# Substitutions in a nanobody directed at a Sulfurihydrogenibium SCP2 domain

## The covered surface and the starting design

The nanobody covered a mostly helical surface near the C-terminus of an SCP2 domain-containing protein from Sulfurihydrogenibium, where exposed nonpolar side chains lay among polar and charged ones. All structures and effects on binding described here were computed, and however reasonable they appear, none was measured.

Target sequence: MNQELHEIKSLIERINQEHISYLEGLNSKVLLEIHLKDGSSVFVEISKHGLKTVKPDLKKTIQNQVILSFKDLKKLIDNPSNILRFLTTGRVKVKGNIREIFEILENL

Starting nanobody sequence: EVQLVESGGGLVQPGGSLRLSCAASGVSENPLGVGWFRQAPGKGREFVATHLRINNKDRTNYADSVKGRFTISRDNAGNSVYLQMNSLRAEDTAVYYCLFLDDEGPSSPELKMYWGQGTQVTVSS

Here is the predicted structure of the unmutated complex.
């Protein structure tokens, strides 16, 4: 079983448990595209219904997207101040309304 | 049209101080982020300091080599950014570039990064 996939599922469960009241108040969605070491990707939707893994075809319907490796996701959770440096060096890519994206992510 | 103009560079002795300024026009009233990068001859552009302000939440980050000596700041309107450089060393010699990070709203899905032309800082005896 892929260790990073297990870690992502655990992270999703923890965030849902800790932030359900905040998530229920959301008016927008964010799609996380998380690249794994084995070359595969996991897509996670963040919405008023919580975080869940979803199919890649939602890239066509969800405007707000964040694209990064799981390694870099863990670094940003540990130290969010790195976000501007990661954006300027191409380690994180963002599409859509960046103010909505950061508002959602900074409160999780 | 966004325009960024750096100033405040120059020649200074080791241990001295300089204050860099970057004046921006054409940016929004509340740009997402500002920063300073530097480039020494023959090297790539190096991160120095960043300040990110999104939805009234501030994040400041410094390169380890300048932490405790350099301070980034911005005015209340967000049109100018500053870098106070104290205890300067020869290895701080570089061209310093300011960066503004901004968005153009929902019609532009891309994050916009604007770079200045650079100001030379030389630390030499």
């Amino acid at each position: 079983m892929n260790q990073e996939l297990h870690e992502i599922k655990s992270l999703i469960e923890r965030i849902n448990q800790e932030h359900i009241s905040y998530l229920e108040g959301l008016n927008s969605k964010v799609l996380l595209e998380i690249h794994l070491k084995d070359g595969s990707s996991v897509f996670v939707e963040i919405s008023k219904h919580g975080l869940k893994t979803v199919k890649p075809d939602l890239k066509k319907t969800i405007q707000n997207q964040v694209i990064l490796s799981f390694k870099d996701l863990k670094k940003l959770i540990d130290n969010p101040s790195n976000i501007l440096r990661f954006l300027t060096t191409g380690r994180v890519k963002v599409k859509g309304n960046i103010r909505e994206i950061f508002e959602i992510l900074e409160n999780l | 049209e966004v325009q960024l103009v750096e100033s405040g560079g120059g020649l200074v002795q080791p241990g001295g101080s300089l204050r860099l300024s970057c004046a921006a026009s054409g940016v929004s009233e509340n740009p997402l982020g500002v920063g300073w990068f530097r480039q020494a001859p023959g090297k790539g552009r190096e991160f120095v300091a960043t300040h990110l302000r999104i939805n009234n939440k501030d994040r400041t980050n410094y390169a380890d080599s300048v932490k405790g000596r350099f301070t980034i700041s911005r005015d209340n309107a967000g049109n100018s950014v500053y870098l106070q450089m104290n205890s300067l060393r020869a290895e701080d010699t570089a061209v310093y570039y300011c960066l503004f990070l901004d968005d153009e709203g929902p019609s532009s899905p891309e994050l916009k990064m604007y770079w200045g032309q650079g100001t030379q800082v030389t630390v030499s005896s």

Numbering runs sequentially along each chain rather than following an antibody scheme. The nonpolar part of the target surface comprised Leu84, Leu87, Ile98 and Phe102, with Ser81, Asn82, Arg85, Thr88, Arg99 and Glu103 around it. All three binder CDRs and some framework residues made contact. Each round modified the incumbent, meaning the best design up to that point, and was compared with it.

## Round 1: P109S

Binder Pro109, in CDR3, only grazed target Gly96. Serine was predicted to be tolerated, and the incumbent stayed. Ser109 rested against Gly96, while binder Leu32 traded target Ile98 for Phe102, suggesting small adjustments with no net benefit.

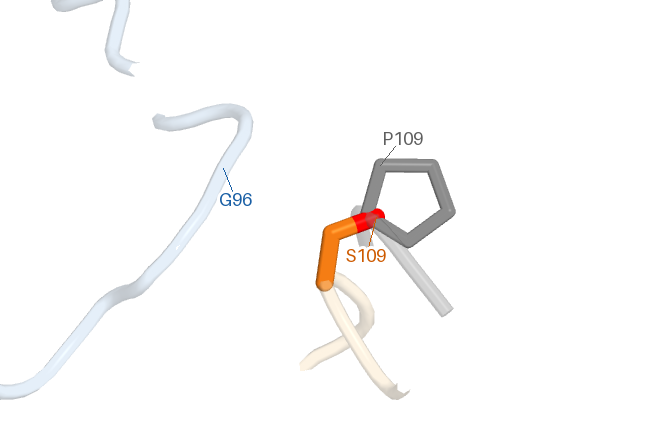
P109S beside target Gly96, with the old side chain in gray, the new one in orange and target residues in blue. Dashes in these pictures mark polar contacts in a single prediction; the text goes by what most predictions agree on, which may be fewer bonds.

## Round 2: L111F

Binder Leu111, in CDR3, lay against target Leu87 and Ile98. With phenylalanine, the design was more likely to bind, by the model, and became the incumbent. Phe111 kept both partners, and its broader ring probably covered this nonpolar patch more fully. Elsewhere, binder Arg59 reached target Glu106, and the backbone of binder Pro106 hydrogen-bonded to target Asn97.

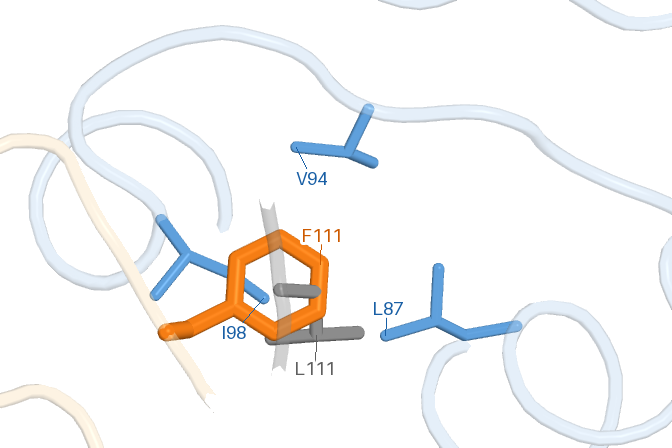
L111F with target Leu87, Val94 and Ile98.

## Round 3: N55L

In the incumbent, Asn55 of CDR2 made only marginal contact with target Glu103. Leucine was predicted to be damaging and was discarded. It packed against Glu103, while binder Leu32 lost target Arg99. A nonpolar side chain may have been a poor neighbor for a carboxylate.

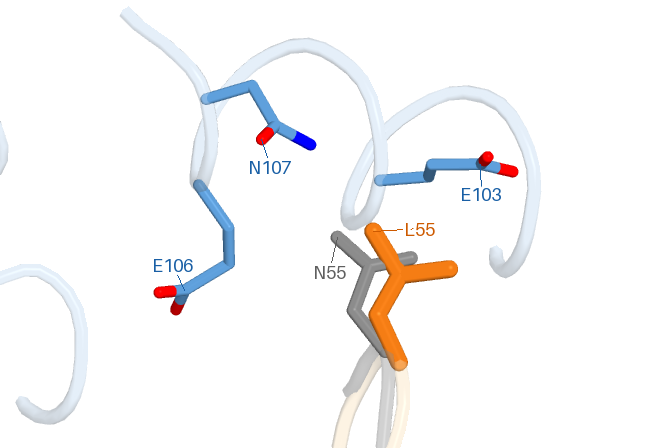
N55L with target Glu103, Glu106 and Asn107.

## Round 4: T50L and N55S

Two CDR2 residues changed together: Thr50, which touched target Leu84, and Asn55, at the fringe of target Glu103. The model rated the variant less likely to bind, and it was dropped. Leu50 retained Leu84 and Ser55 hydrogen-bonded to Glu103, but binder Arg59 and Asn61 lost contacts with target Glu106 and Asn82, respectively. This round alone could not apportion the cost.

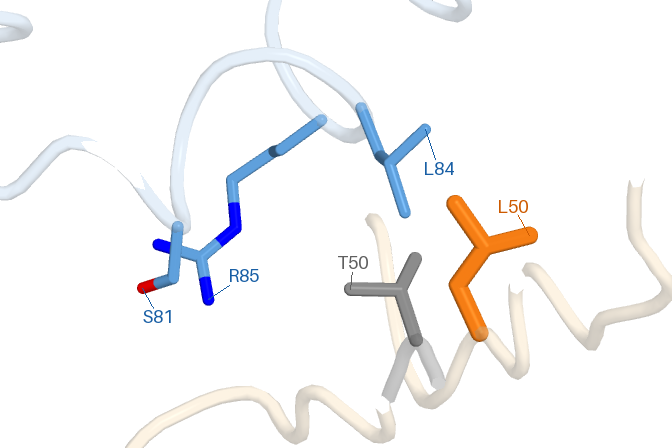
T50L with target Ser81, Leu84 and Arg85.

## Round 5: L32Y

Binder Leu32, in CDR1, nestled against target Ile98, Arg99 and Phe102. Tyrosine was predicted to be severely damaging, so leucine remained. Tyr32 kept Ile98 and Arg99 and hydrogen-bonded to the latter, but lost Phe102. The larger, more polar side chain probably fitted less well between these residues.

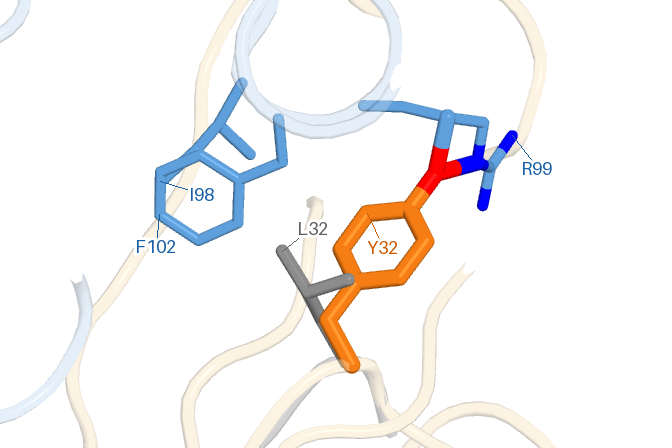
L32Y with target Ile98, Arg99 and Phe102.

## Round 6: L32K and G33Y

Lysine replaced binder Leu32, the partner of target Ile98, Arg99 and Phe102, and tyrosine replaced the adjacent Gly33, which just brushed target Leu84. This design was far less likely to bind, by the model, and was set aside. No reliable pose emerged. A positive charge near Arg99 and a ring in place of glycine were both plausible causes.

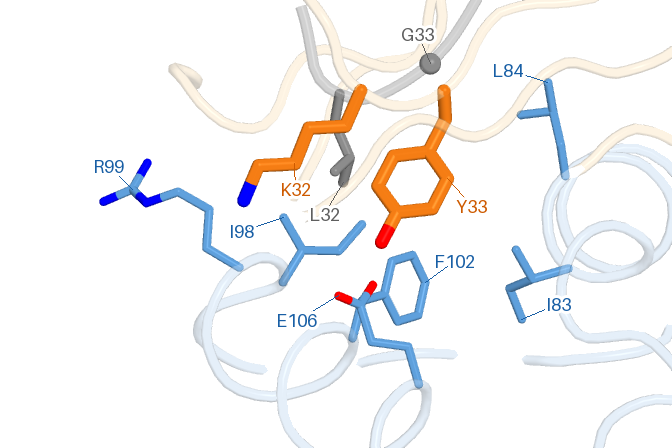
L32K and G33Y with target Ile83, Leu84, Ile98, Arg99, Phe102 and Glu106.

## Round 7: L52Y

Binder Leu52, in CDR2, contacted target Leu84 and Phe102. Tyrosine was predicted to be strongly advantageous and was carried forward. Tyr52 packed against target Ile83, Leu84, Phe102 and Glu106, and hydrogen-bonded to Glu106 and the Pro80 backbone. A ring with a polar tip apparently suited a nonpolar hollow rimmed by hydrogen-bond acceptors. The binder framework also gained contacts, from Phe37 to target Thr89 and from Asn61 to target Arg85.

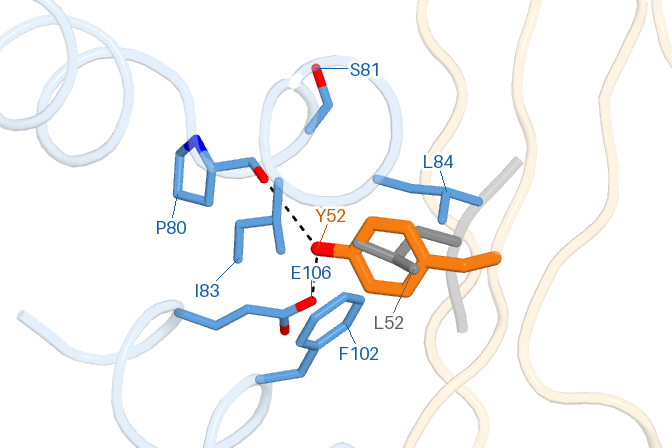
L52Y with target Pro80, Ser81, Ile83, Leu84, Phe102 and Glu106.

## Round 8: S108V

Binder Ser108, in CDR3, had no persistent contact with the target. Valine left the modelled likelihood of binding about the same and was not adopted. It likewise found no partner, which probably explained the indifference, although binder Glu104 gained a salt bridge to target Arg99.

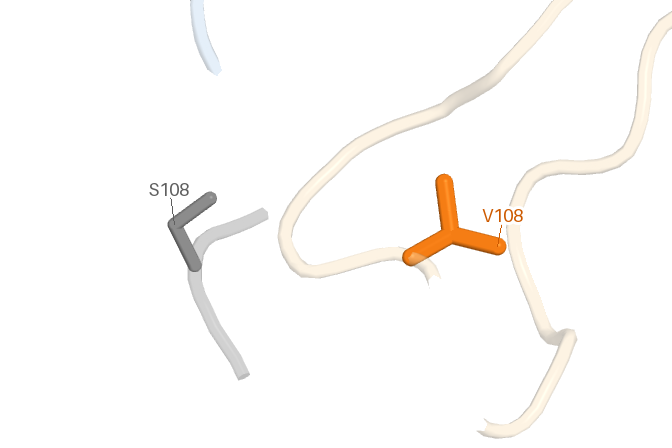
S108V, with the old binder laid onto the new pose and no target residue close enough to be drawn.

## Round 9: Y52V and F111L

Binder Tyr52 spanned the hollow between target Pro80 and Phe102, while binder Phe111 now covered target Leu87, Val94 and Ile98. Shrinking both was predicted to be highly damaging, and the rings were retained. Val52 touched only target Leu84 and made no hydrogen bonds, and Leu111 fell short of Val94. Reduced coverage at both sites may have contributed.

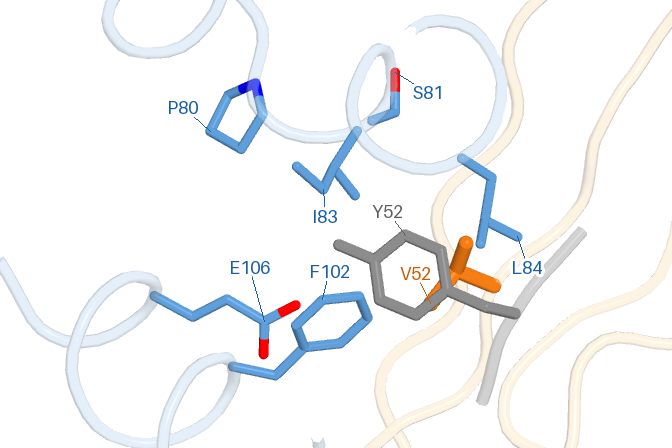
Y52V with target Pro80, Ser81, Ile83, Leu84, Phe102 and Glu106.

## Round 10: D103V

Binder Asp103, in CDR3, lay against target Ile98 and Arg99 and formed a salt bridge with the arginine. The model predicted valine to be tolerated, leaving the incumbent in place. Val103 still touched Arg99, but the salt bridge vanished, as did the contacts of binder Asn30 and Leu32 with that residue. The charge pair thus appeared dispensable, perhaps because water competes for such interactions.

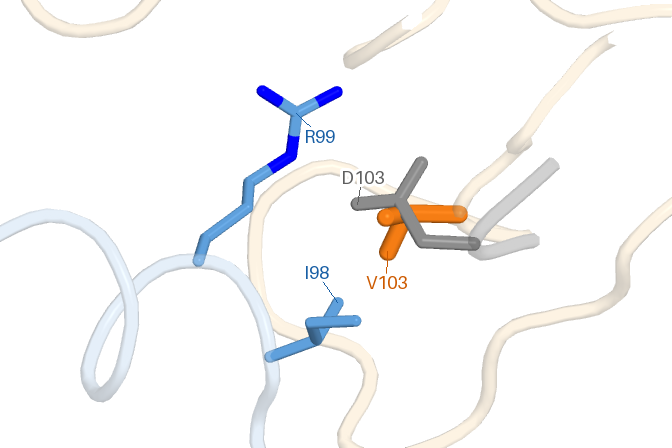
D103V with target Ile98 and Arg99.

## Round 11: N55D

Binder Asn55 by now both touched and hydrogen-bonded to target Glu103. With aspartate, the design was about as likely to bind, by the model, and the incumbent stood. Asp55 placed a like charge close to Glu103, so the contacts did not explain the absence of a penalty.

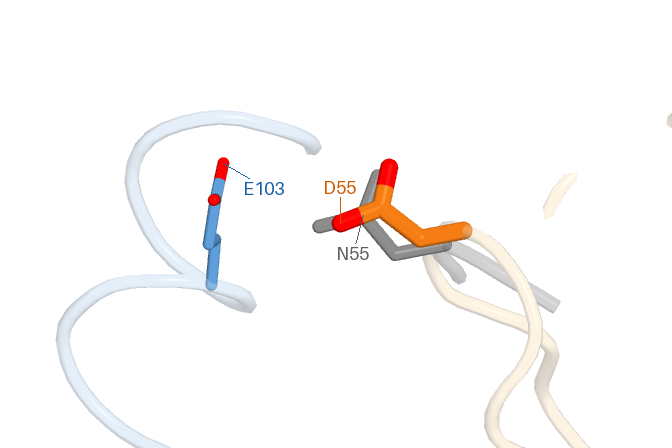
N55D beside target Glu103.

## Round 12: L32W and L101E

Binder Leu32 sat against target Ile98, Arg99 and Phe102, and binder Leu101, in CDR3, also touched Ile98. Tryptophan and glutamate together were predicted to be severely damaging and were rejected. The complex could not be modelled with confidence. Excess bulk at position 32, a charge beside nonpolar Ile98, or both could have been responsible.

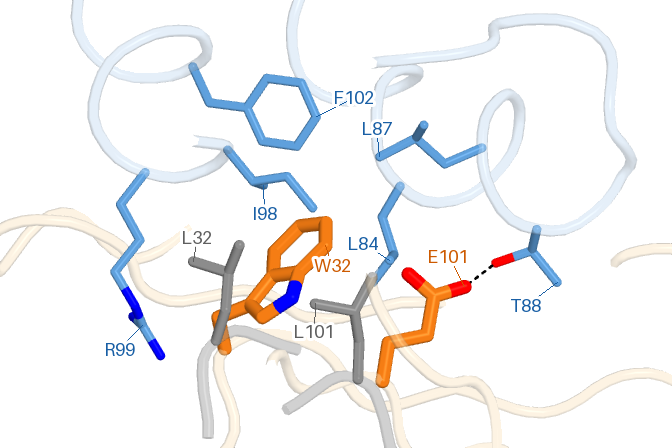
L32W and L101E with target Leu84, Leu87, Thr88, Ile98, Arg99 and Phe102.

## Round 13: Y52W and D103N

Binder Tyr52 hydrogen-bonded to target Pro80 and Glu106 from its hollow, and binder Asp103 paired with target Arg99. Replacing both made binding much less likely, by the model, and neither substitution was kept. Trp52 packed against target Ile83, Leu84, Leu87 and Phe102 but lost tyrosine's hydrogen bonds, while Asn103 hydrogen-bonded to Arg99. Since valine had been tolerated at position 103, tryptophan was the likelier cause.

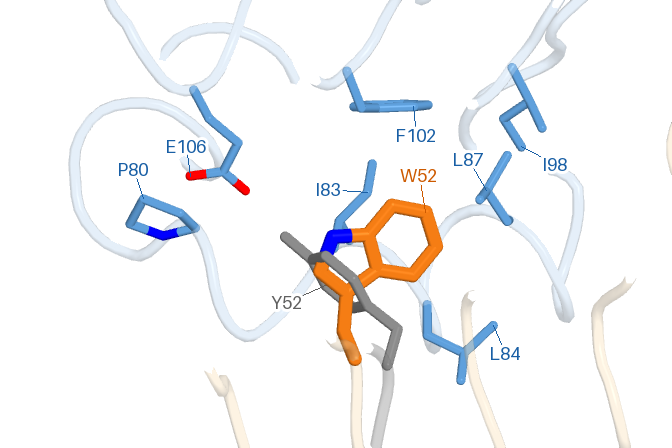
Y52W with target Pro80, Ile83, Leu84, Leu87, Ile98, Phe102 and Glu106.

## Round 14: T50L

Binder Thr50, resting on target Leu84, was now changed on its own. The predicted effect was strongly damaging, and threonine stayed. Leu50 reached target Arg85 as well as Leu84, but binder Tyr52 lost target Ile83, and its backbone partner shifted from target Pro80 to Ser81. The extra bulk probably disturbed the seating of CDR2, which would also fit round 4.

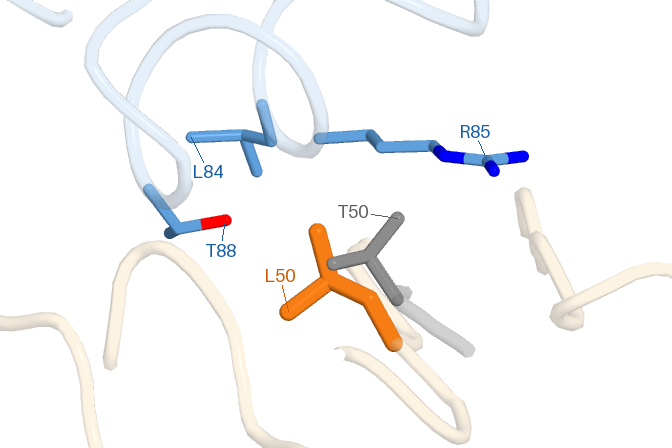
T50L with target Leu84, Arg85 and Thr88.

## Round 15: Y52D and D103R

Aspartate replaced binder Tyr52, which lay against target Ile83, Leu84, Phe102 and Glu106, and arginine replaced binder Asp103, the partner of target Arg99. By the model, the result was far less likely to bind, and it was abandoned. Asp52 merely skimmed target Ser81 and Ile83, while Arg103 brought positive charge close to Arg99. Either the vacated hollow or repulsion could have accounted for the decline.

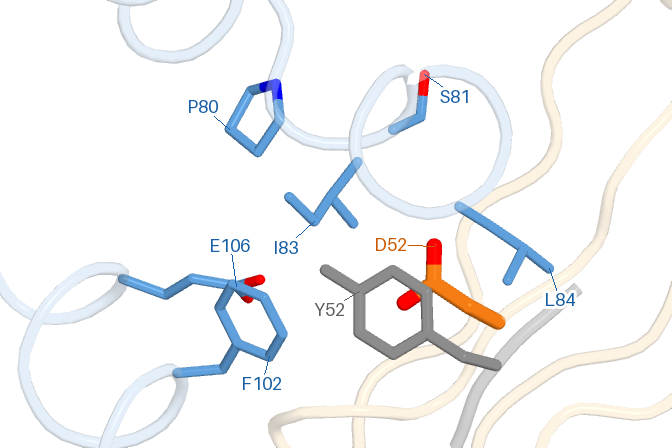
Y52D with target Pro80, Ser81, Ile83, Leu84, Phe102 and Glu106.

## Round 16: Y52H and I54V

Binder Tyr52 occupied the hollow beside target Phe102 and Glu106, and nearby binder Ile54 touched target Arg99, Phe102 and Glu103. The pair of substitutions was predicted to be advantageous, giving a new incumbent. His52 gave up the hydrogen bond to target Pro80 but kept that to Glu106, preserved tyrosine's packing and added target Ser81. Val54 lay against Phe102 and Glu106. The smaller residues may have let CDR2 settle more snugly, though neither was tested alone.

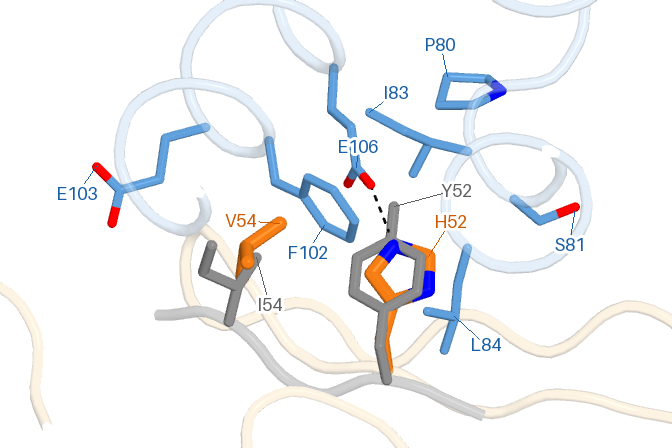
Y52H and I54V with target Pro80, Ser81, Ile83, Leu84, Phe102, Glu103 and Glu106.

## Round 17: L32Y and R53V

Binder Leu32 still contacted target Ile98, Arg99 and Phe102, whereas Arg53 of CDR2 scarcely reached Arg99. Changing both was predicted to be highly damaging, and the incumbent was retained. Tyr32 lost Ile98, Val53 had no stable partner, and binder His52 lost target Ile83, Phe102 and its hydrogen bond to Glu106. Round 5 suggested that tyrosine alone could explain the outcome.

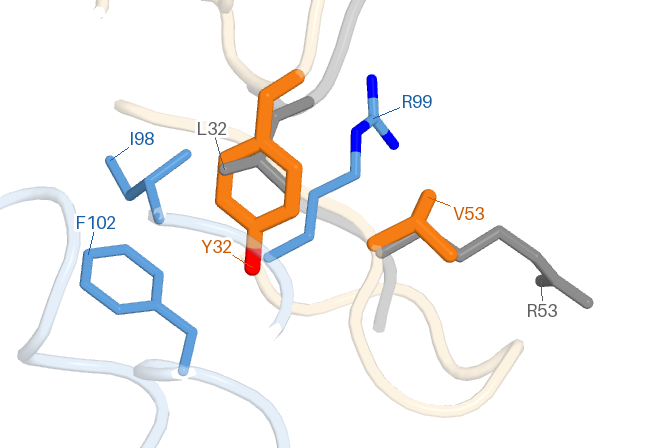
L32Y and R53V with target Ile98, Arg99 and Phe102.

## Round 18: L99I and M113V

Binder Leu99 and Met113, both in CDR3, packed against target Thr88. The doubly substituted design was less likely to bind, by the model, and was not kept. Ile99 maintained the contact but Val113 hardly did, and binder Leu32 and His52 both lost target Phe102. Valine may have been too short, although the individual effects were not separated.

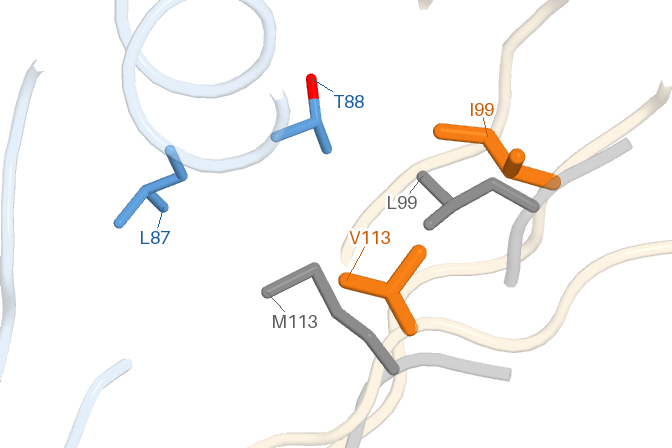
L99I and M113V with target Leu87 and Thr88.

## The final design

The best design overall came from round 16 and differed from the start by L52H, I54V and L111F. It was far more likely to bind than the starting nanobody, by the model, and its interface was predicted with confidence.

Final nanobody sequence: EVQLVESGGGLVQPGGSLRLSCAASGVSENPLGVGWFRQAPGKGREFVATHHRVNNKDRTNYADSVKGRFTISRDNAGNSVYLQMNSLRAEDTAVYYCLFLDDEGPSSPEFKMYWGQGTQVTVSS

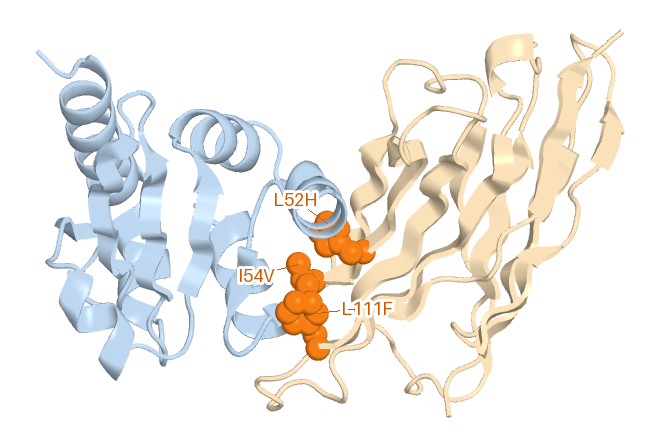
The whole final complex, with the target in pale blue, the binder in pale orange and side chains that differ from the start as orange spheres.

## What this target wants from a binder

The predictions favored a ring with a polar group at binder position 52, covering target Ile83, Leu84 and Phe102 while hydrogen-bonding to Glu106. Tyrosine served, as did histidine paired with Val54. They also favored phenylalanine at binder position 111 over target Leu87 and Ile98, leucine at 32 against target Ile98, Arg99 and Phe102, and compact threonine at 50 beside target Leu84. Binder Leu99 and Met113 covered target Thr88, while framework Phe37, Phe47 and Asn61 extended the interface along the target from Ser81 to Thr89.

The predictions argued against tyrosine at binder position 32 and leucine at 50 or 55. Lysine or tryptophan at 32, glutamate at 101, and valine, aspartate or tryptophan at 52 also appeared unfavorable, though each was tested only alongside another substitution. Binder positions 108 and 109 and the salt bridge from position 103 offered some latitude. Overall, the model favored side chains sized to the target's nonpolar patches, with polar groups directed toward their rims.